# Redesigning a minibinder for ribosomal protein bS20

The target is small ribosomal subunit protein bS20 from Chloroflexota.

Target sequence: MPSIRSARVSNRRMLRNRSIRRSIRTYRTNAQRAFETGSLDESRTAASLVTRVLDKAARKGVIHPNKAARLKSRIAKKLNSIVS

Starting binder: DEEEAMEAGQIFVREFKEAVRELERENGDDPVRAIELAEALTFLVGEEIAEDEDEDESDDYIIREFEQLMPGLAARRKAAKAAEEEEEEEE

Predicted complex (target, then binder):
Amino acid sequence: MPSIRSARVSNRRMLRNRSIRRSIRTYRTNAQRAFETGSLDESRTAASLVTRVLDKAARKGVIHPNKAARLKSRIAKKLNSIVS
Amino acid sequence: DEEEAMEAGQIFVREFKEAVRELERENGDDPVRAIELAEALTFLVGEEIAEDEDEDESDDYIIREFEQLMPGLAARRKAAKAAEEEEEEEE
């Protein structure tokens, strides 16, 4: 049987996603346009800054190292995809 | 337990704000552009944290802080645009 804990985690994620979804049309479009109209250097700088934040957070135990690695990869791919 | 998760979220947000300030300094010649990039980066990072399959207790506090940051950044961008327009009109 699936556990009640699994249902609670999904519900929490849905509530977080709902809040972001209410903002998403304005912010997502603005985010894409900001990086699309910029240079590759701007995207590289942004990716480098995020990498430093995530690495530091993992070293301080704020997030798991595996999560930090996954987030770094996904954000870098998004930035590359927007610029291209 | 809860206090640890809250503190961890605050540490992440503080480190992220420091990175955003560095991004703004890199674009100091164009204050509107600097804020646009800060706004975009904050959204992208927040979206990835919210959509990630693995959940840390600190995620809720990070997302809550980011949701509050976004309107503030948008207000700063609008103020910066208005200031640029006022300077042009006075010239």
């Amino acid at each position: 049987m699936p556990s009640i804990r699994s249902a609670r985690v999904s519900n929490r994620r849905m509530l977080r996603n709902r809040s972001i979804r209410r903002s998403i049309r304005t912010y997502r479009t603005n985010a894409q346009r900001a990086f699309e109209t910029g240079s590759l250097d701007e995207s590289r700088t942004a990716a480098s800054l995020v990498t430093r934040v995530l690495d530091k957070a993992a070293r301080k135990g704020v997030i798991h190292p595996n999560k930090a690695a996954r987030l770094k990869s996904r954000i870098a791919k998004k930035l590359n995809s927007i610029v291209s | 337990d809860e206090e640890e998760a809250m503190e961890a979220g605050q540490i992440f947000v503080r480190e992220f704000k420091e990175a955003v300030r560095e991004l703004e300094r890199e674009n100091g010649d164009d204050p509107v552009r600097a804020i646009e990039l800060a706004e975009a980066l904050t959204f992208l990072v927040g979206e990835e944290i919210a959509e990630d399959e693995d959940e840390d207790e600190s995620d809720d506090y990070i997302i809550r802080e980011f949701e509050q940051l976004m309107p503030g950044l948008a207000a700063r961008r609008k103020a910066a645009k208005a200031a640029e327009e006022e300077e042009e009109e006075e010239e």

Every structure and outcome here is computed rather than measured.

## Round 1: E26S/L41F/G46T/E55L

Q: Binder E26 grazes target T45, L41 rests against target A46 and V50, G46 has no steady partner, and E55 salt-bridges target R12. Give me a call on E26S/L41F/G46T/E55L: keep, cut, or indifferent?

A: Cut; predicted binding is far worse, with no reliable pose. Crowding by phenylalanine or the missing acid at 55 could be responsible.

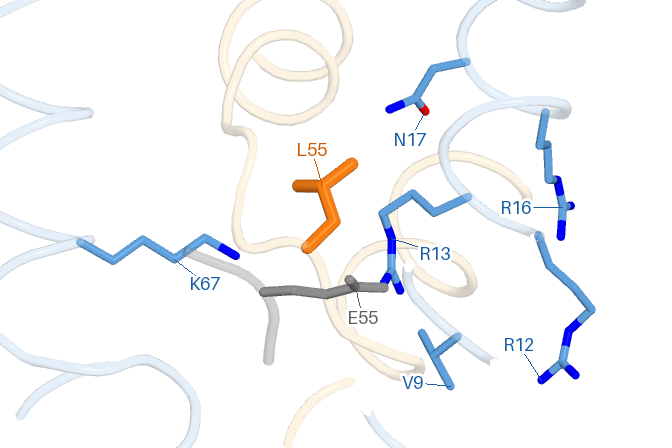
E55L, old side chain gray and new orange, with target residues including R12 and R13 in blue. Here and below, any dashes link polar atoms that lie close in one sampled model; a bond that most other predictions lack is treated as absent in the text.

## Round 2: A8H/D56E

Q: Binder A8 touches target V62, and D56 pairs with target K67. In what direction, if any, would A8H/D56E move binding?

A: Sharply downward, in the prediction. The binder's placement is too uncertain for contacts to explain why.

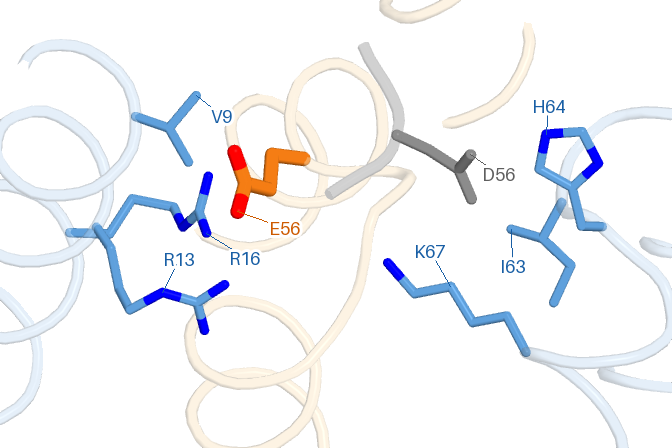
D56E, overlaid on the earlier pose, with target R13, H64 and K67.

## Round 3: A8L/F12P

Q: Binder A8 meets target V62, while F12 covers target V53, L54, A57 and V62. Predict the consequence of A8L/F12P for target engagement.

A: Much weaker engagement is expected, and no dependable pose emerges. Proline removes the ring and lacks a backbone NH, so it may disrupt helix 1.

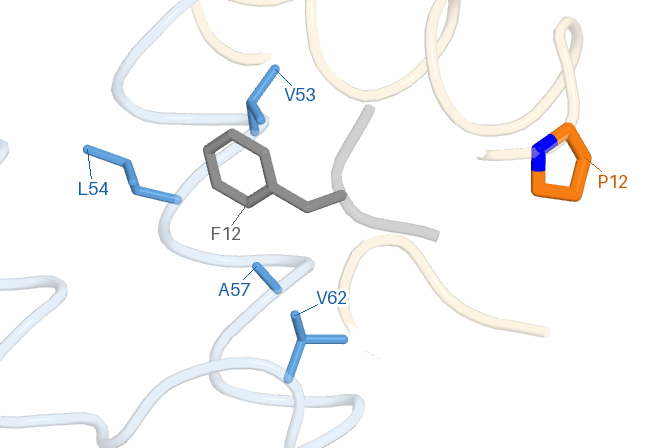
F12P, overlaid on the earlier pose, with target V53, L54, A57 and V62.

## Round 4: A8I/E15Q/E22D/R33F

Q: Binder A8 touches target V62. Salt bridges join E15 to target K56 and K60, E22 to target R52, and R33 to target E42. Does A8I/E15Q/E22D/R33F impair binding?

A: Yes, predicted binding is badly impaired and the pose uncertain. Removing two paired charges and shortening a third side chain plausibly costs too much.

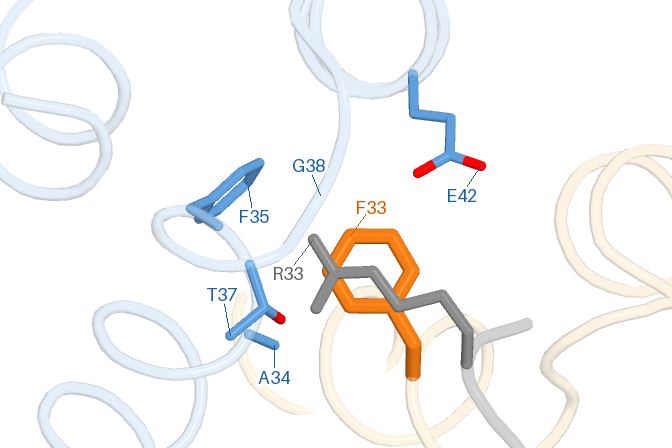
R33F with target A34, T37 and E42.

## Round 5: E15R/E55Y

Q: Binder E15 pairs with target K56 and K60, and E55 with target R12. Would the E15R/E55Y variant lose grip?

A: No, its modelled grip stays about the same, and it is not adopted. R15 faces the like charge of target K56, while Y55 leans on target R13, perhaps offsetting the lost salt bridges.

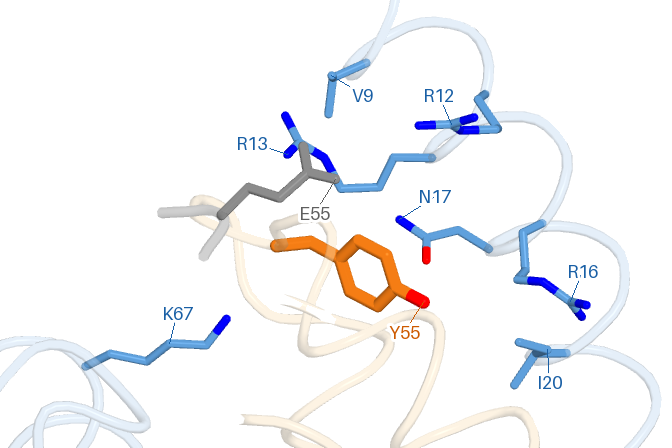
E55Y with target R12 and R13.

## Round 6: E26Q/E39R

Q: Binder E26 skims target T45, and E39 skims target Y27 and N30. Can you tell me whether E26Q/E39R improves or worsens binding?

A: It worsens predicted binding. Q26 still skims T45, R39 finds no partner, and binder D60 loses its bridge to target R16. Added positive charge may suit this basic target poorly.

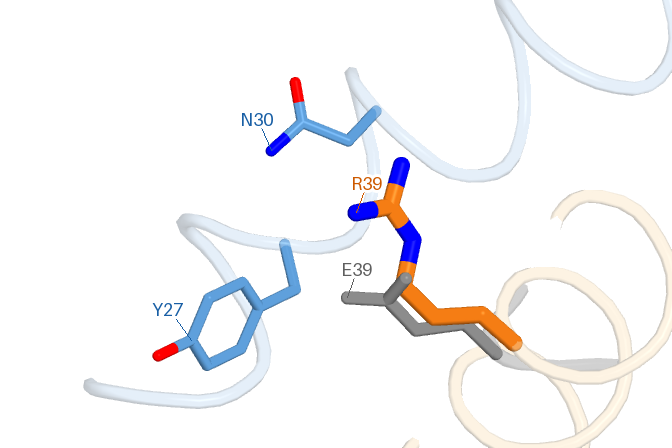
E39R with target Y27 and N30.

## Round 7: A8H/A50E/M70L/P71E

Q: Binder A8 touches target V62, A50 brushes target R13 and N17, and M70 lies against target Y27, which P71 grazes. Keep, cut, or indifferent on A8H/A50E/M70L/P71E?

A: Keep; predicted binding improves, making this the best design so far. H8 and L70 retain those partners, and E71 stays peripheral. E50 rests on target R13 and salt-bridges target R16, a plausible but unisolated source of the gain.

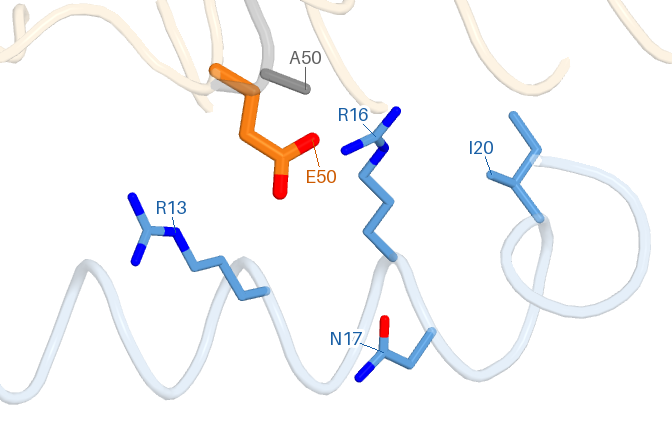
A50E with target R13, R16 and N17.

## Round 8: L44F/D52Q/L70F/E71W

Q: Binder L44 nestles against target A31, F35 and K78, and D52 bridges target R70 and R74. L70 and, faintly, E71 meet target Y27. Which way, if any, would L44F/D52Q/L70F/E71W move binding?

A: Steeply downward, as modelled. F70 and W71 both contact Y27, but F44 retains only K78, and Q52 trades its salt bridges for a hydrogen bond to R70. These losses probably outweigh the aromatic packing.

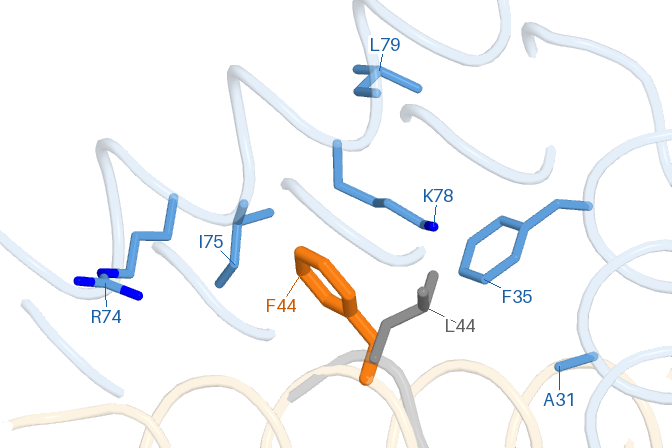
L44F with target A31, F35 and K78.

## Round 9: F12L/E36Q/E55P/E65N

Q: Binder F12 covers target V53, L54 and A57, E36 grazes target A34, E55 bridges target R12, and E65 has no steady partner. What does F12L/E36Q/E55P/E65N do to engagement?

A: Much weaker engagement is predicted. The pose shifts, L12 only brushes target A57 and V62, and the other replacements hold nothing. Losing three acids, shrinking residue 12 or stiffening the loop could each contribute.

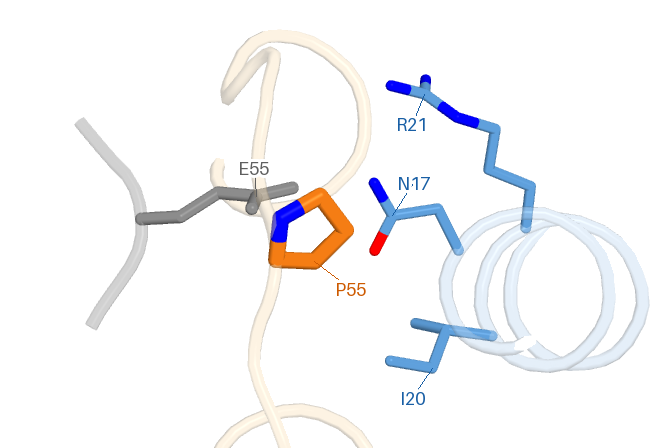
E55P, with the old binder overlaid on the new pose, and target N17, I20 and R21.

## Round 10: E22W/E26A

Q: Binder E22 contacts target L49 and bridges target R52, while E26 skims target T45. Does E22W/E26A impair binding?

A: No; predicted binding is essentially intact, though neither replacement is kept. A26 contacts nothing, and W22 lies against L49, where its ring may compensate for the lost bridge.

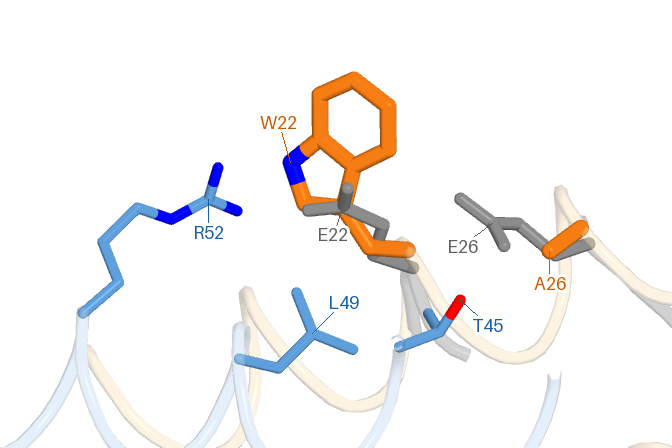
E22W/E26A with target T45, L49 and R52.

## Round 11: F12Y/V45P/D54E/L70M

Q: Binder F12 covers target V53, L54 and A57, V45 meets target V50 and I75, D54 bridges target R70, and L70 touches target Y27. Would F12Y/V45P/D54E/L70M lose grip?

A: Yes, its computed grip loosens greatly, leaving no trustworthy pose. Proline within helix 2 is a likely culprit, though burying tyrosine's hydroxyl could also hurt.

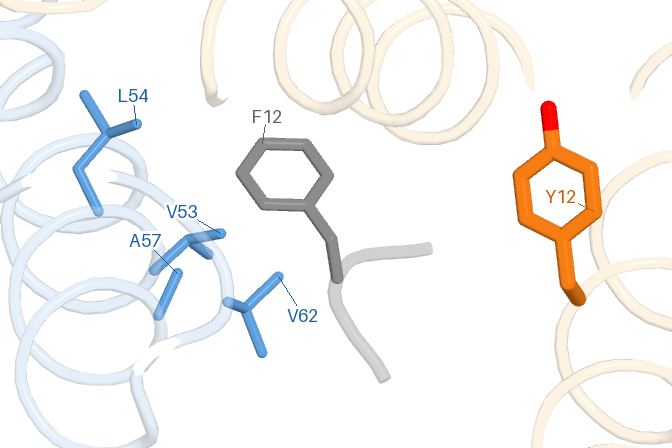
F12Y, overlaid on the earlier pose, with target V53, L54 and A57.

## Round 12: F43V/R77L

Q: Binder F43 spans target I24, Y27 and R28, and R77 grazes target N30. Does F43V/R77L improve or worsen binding?

A: Neither; the prediction looks neutral, and the best design so far stands. L77 has no partner, while V43 contacts target Y27 and A31, suggesting that a smaller hydrophobic group can serve.

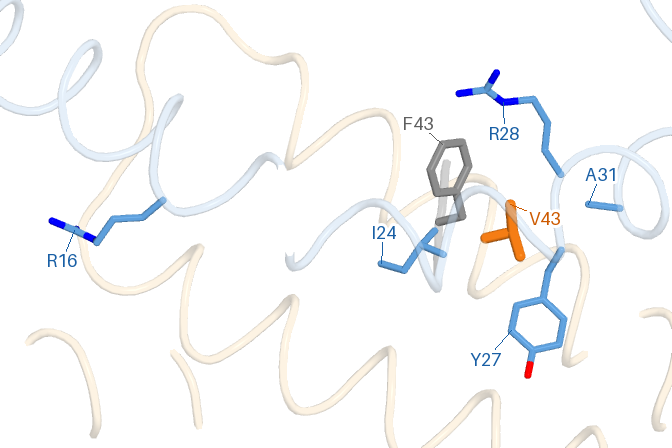
F43V with target I24, Y27, R28 and A31.

## Round 13: L37F/E48S/E67Q

Q: Binder L37 meets target F35 and E42, E48 bridges target K78, and E67 touches target I20. Your call on L37F/E48S/E67Q: keep, cut, or indifferent?

A: Cut; predicted binding worsens. F37 adds target A34, Q67 retains I20, and S48 makes a backbone hydrogen bond with target R74. The lost K78 salt bridge may matter more.

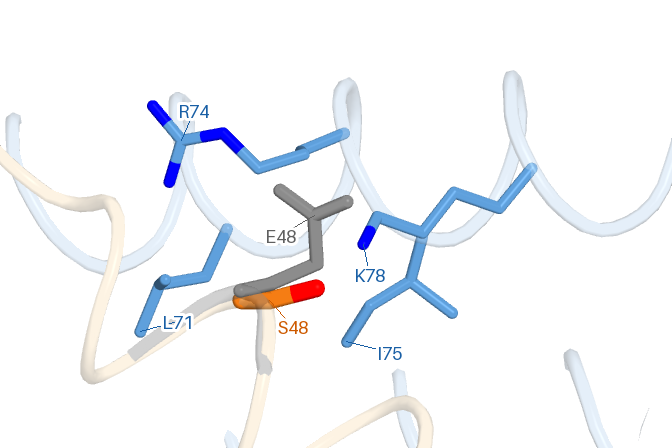
E48S with target R74, I75 and K78.

## Round 14: E15D/E36F/D56E

Q: Binder E15 pairs with target K56 and K60, E36 brushes target A34, and D56 pairs with target K67. Where, if anywhere, would E15D/E36F/D56E move binding?

A: Far downward, with no settled pose predicted. Positions 15 and 56 keep their charge, so altered reach or the phenylalanine may be responsible.

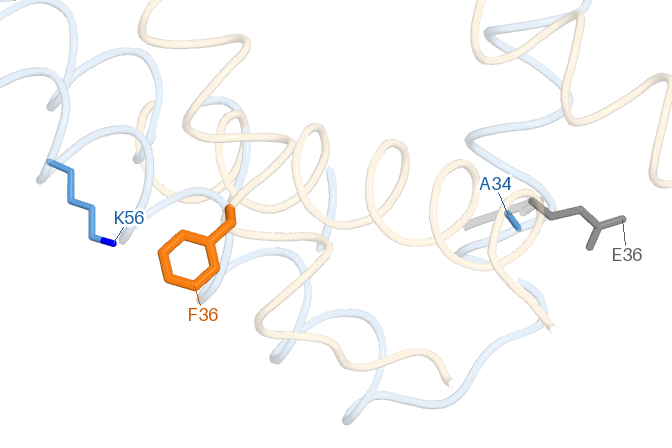
E36F, overlaid on the earlier pose, with target A34 and K56.

## Round 15: E22D/D56E/A74P

Q: Binder E22 bridges target R52, D56 bridges target K67, and A74 grazes target Y27. Predict how E22D/D56E/A74P affects engagement.

A: Far weaker engagement is expected, and placement is unreliable. Proline may distort helix 3. D56E is also suspect, having accompanied three large drops, though never alone.

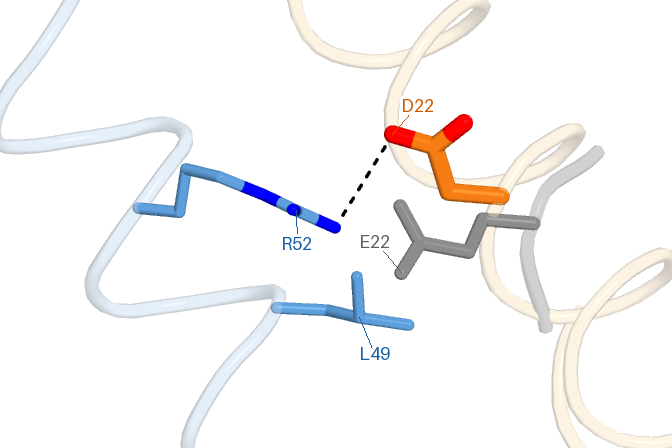
E22D with target L49 and R52.

## Round 16: N27Y/S58L

Q: Binder N27 just reaches target E42, and S58 skims target V62. Does N27Y/S58L impair binding?

A: No, it improves predicted binding, and both replacements carry forward. Binder Y27 settles against E42, while L58 only brushes target V62 and I63. The ring may help, as may a restored bridge from binder D52 to target K67.

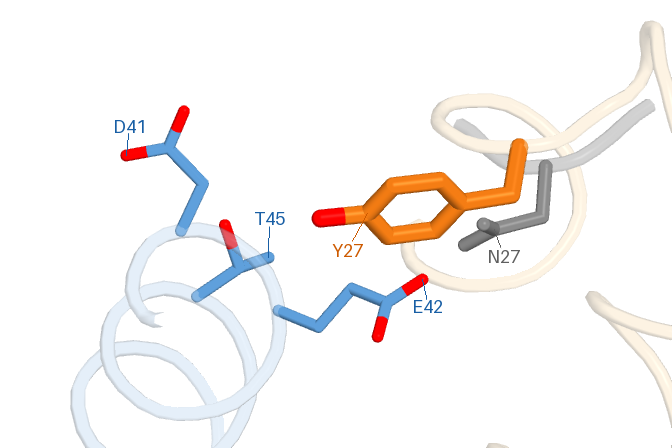
N27Y with target D41, E42 and T45.

## Round 17: F12L/E26R/I63T

Q: Binder F12 covers target V53, L54 and A57, E26 now lacks a partner, and I63 touches target R13. Would F12L/E26R/I63T lose grip?

A: No, its predicted grip is about the same, and it is set aside. L12 contacts target A57 and V62, and T63 grazes target R16. R26 bridges target D41, possibly balancing reduced packing. F12L thus appears tolerable in this combination.

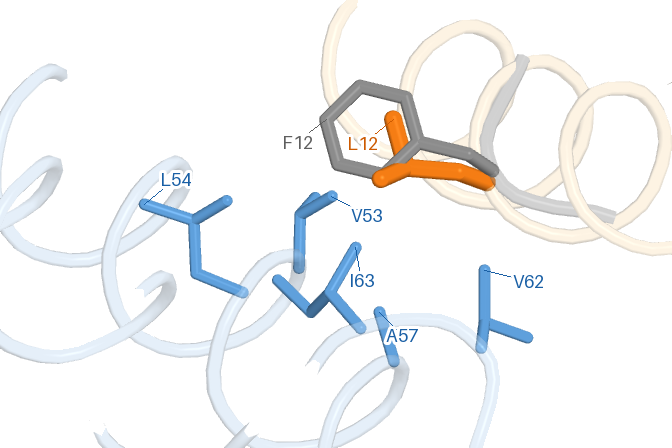
F12L with target V53, A57 and V62.

## Round 18: D1S/E26R/L41I

Q: Binder D1 and E26 have no steady partners, and L41 rests against target A46 and V50. Can you tell whether D1S/E26R/L41I improves or worsens binding?

A: It improves predicted binding and is kept. S1 stays free, R26 skims target T45, and I41 adds target F35. Binder Y27 gains hydrogen bonds to target D41 and T45. Closer fit around both helices may explain this, but no replacement is isolated.

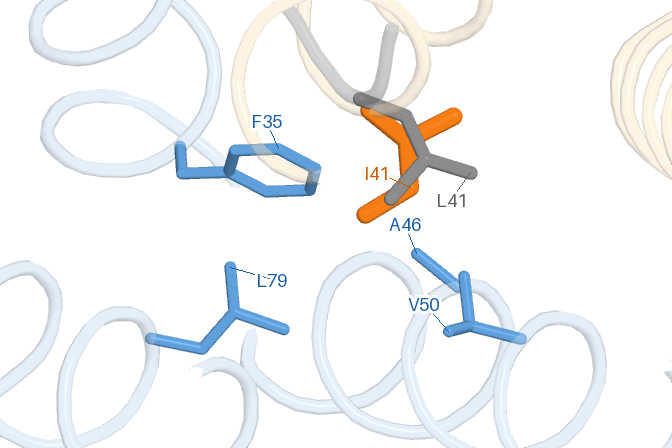
L41I with target F35, A46 and V50.

## What bS20 wants from a binder

The best design combines rounds 7, 16 and 18 and is predicted to bind far better than the start.

Final sequence: SEEEAMEHGQIFVREFKEAVRELERRYGDDPVRAIELAEAITFLVGEEIEEDEDEDELDDYIIREFEQLLEGLAARRKAAKAAEEEEEEEE

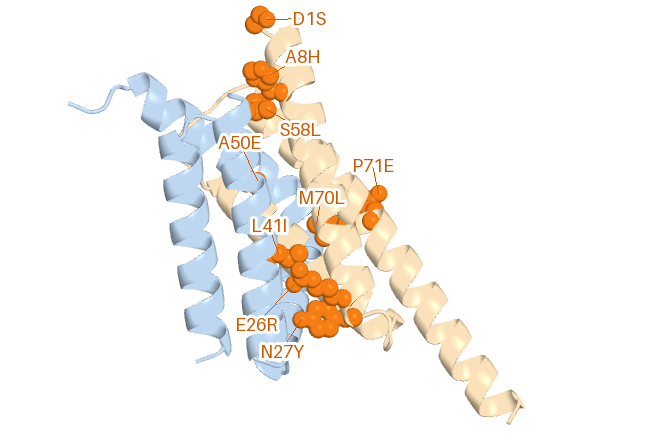
The final complex, target pale blue and binder pale orange, with side chains that differ from the start as orange spheres.

The predictions favor a hydrophobic centre. Binder L37, A40, I41, L44 and V45 cover the target surface around A31, F35, A46 and V50. Binder F12 sits by target V53 and A57, and F43 and L70 by target Y27. Smaller hydrophobic residues at 12 and 43 are tolerated in some combinations.

Around that centre, they favor acids facing basic target residues: binder E47 and E48 at K78, D52 and D54 at R70, and D59 at K67. Glutamate at 50 accompanies a gain, while the bridges from binder E15 and E22 appear replaceable. The target's acidic D41 and E42 instead suit tyrosine at binder 27 and arginine at 33.

They disfavor prolines within helices, D56E, phenylalanine at 41 or 44, and loss of the acids at 48 or 52, although each warning rests on combined replacements.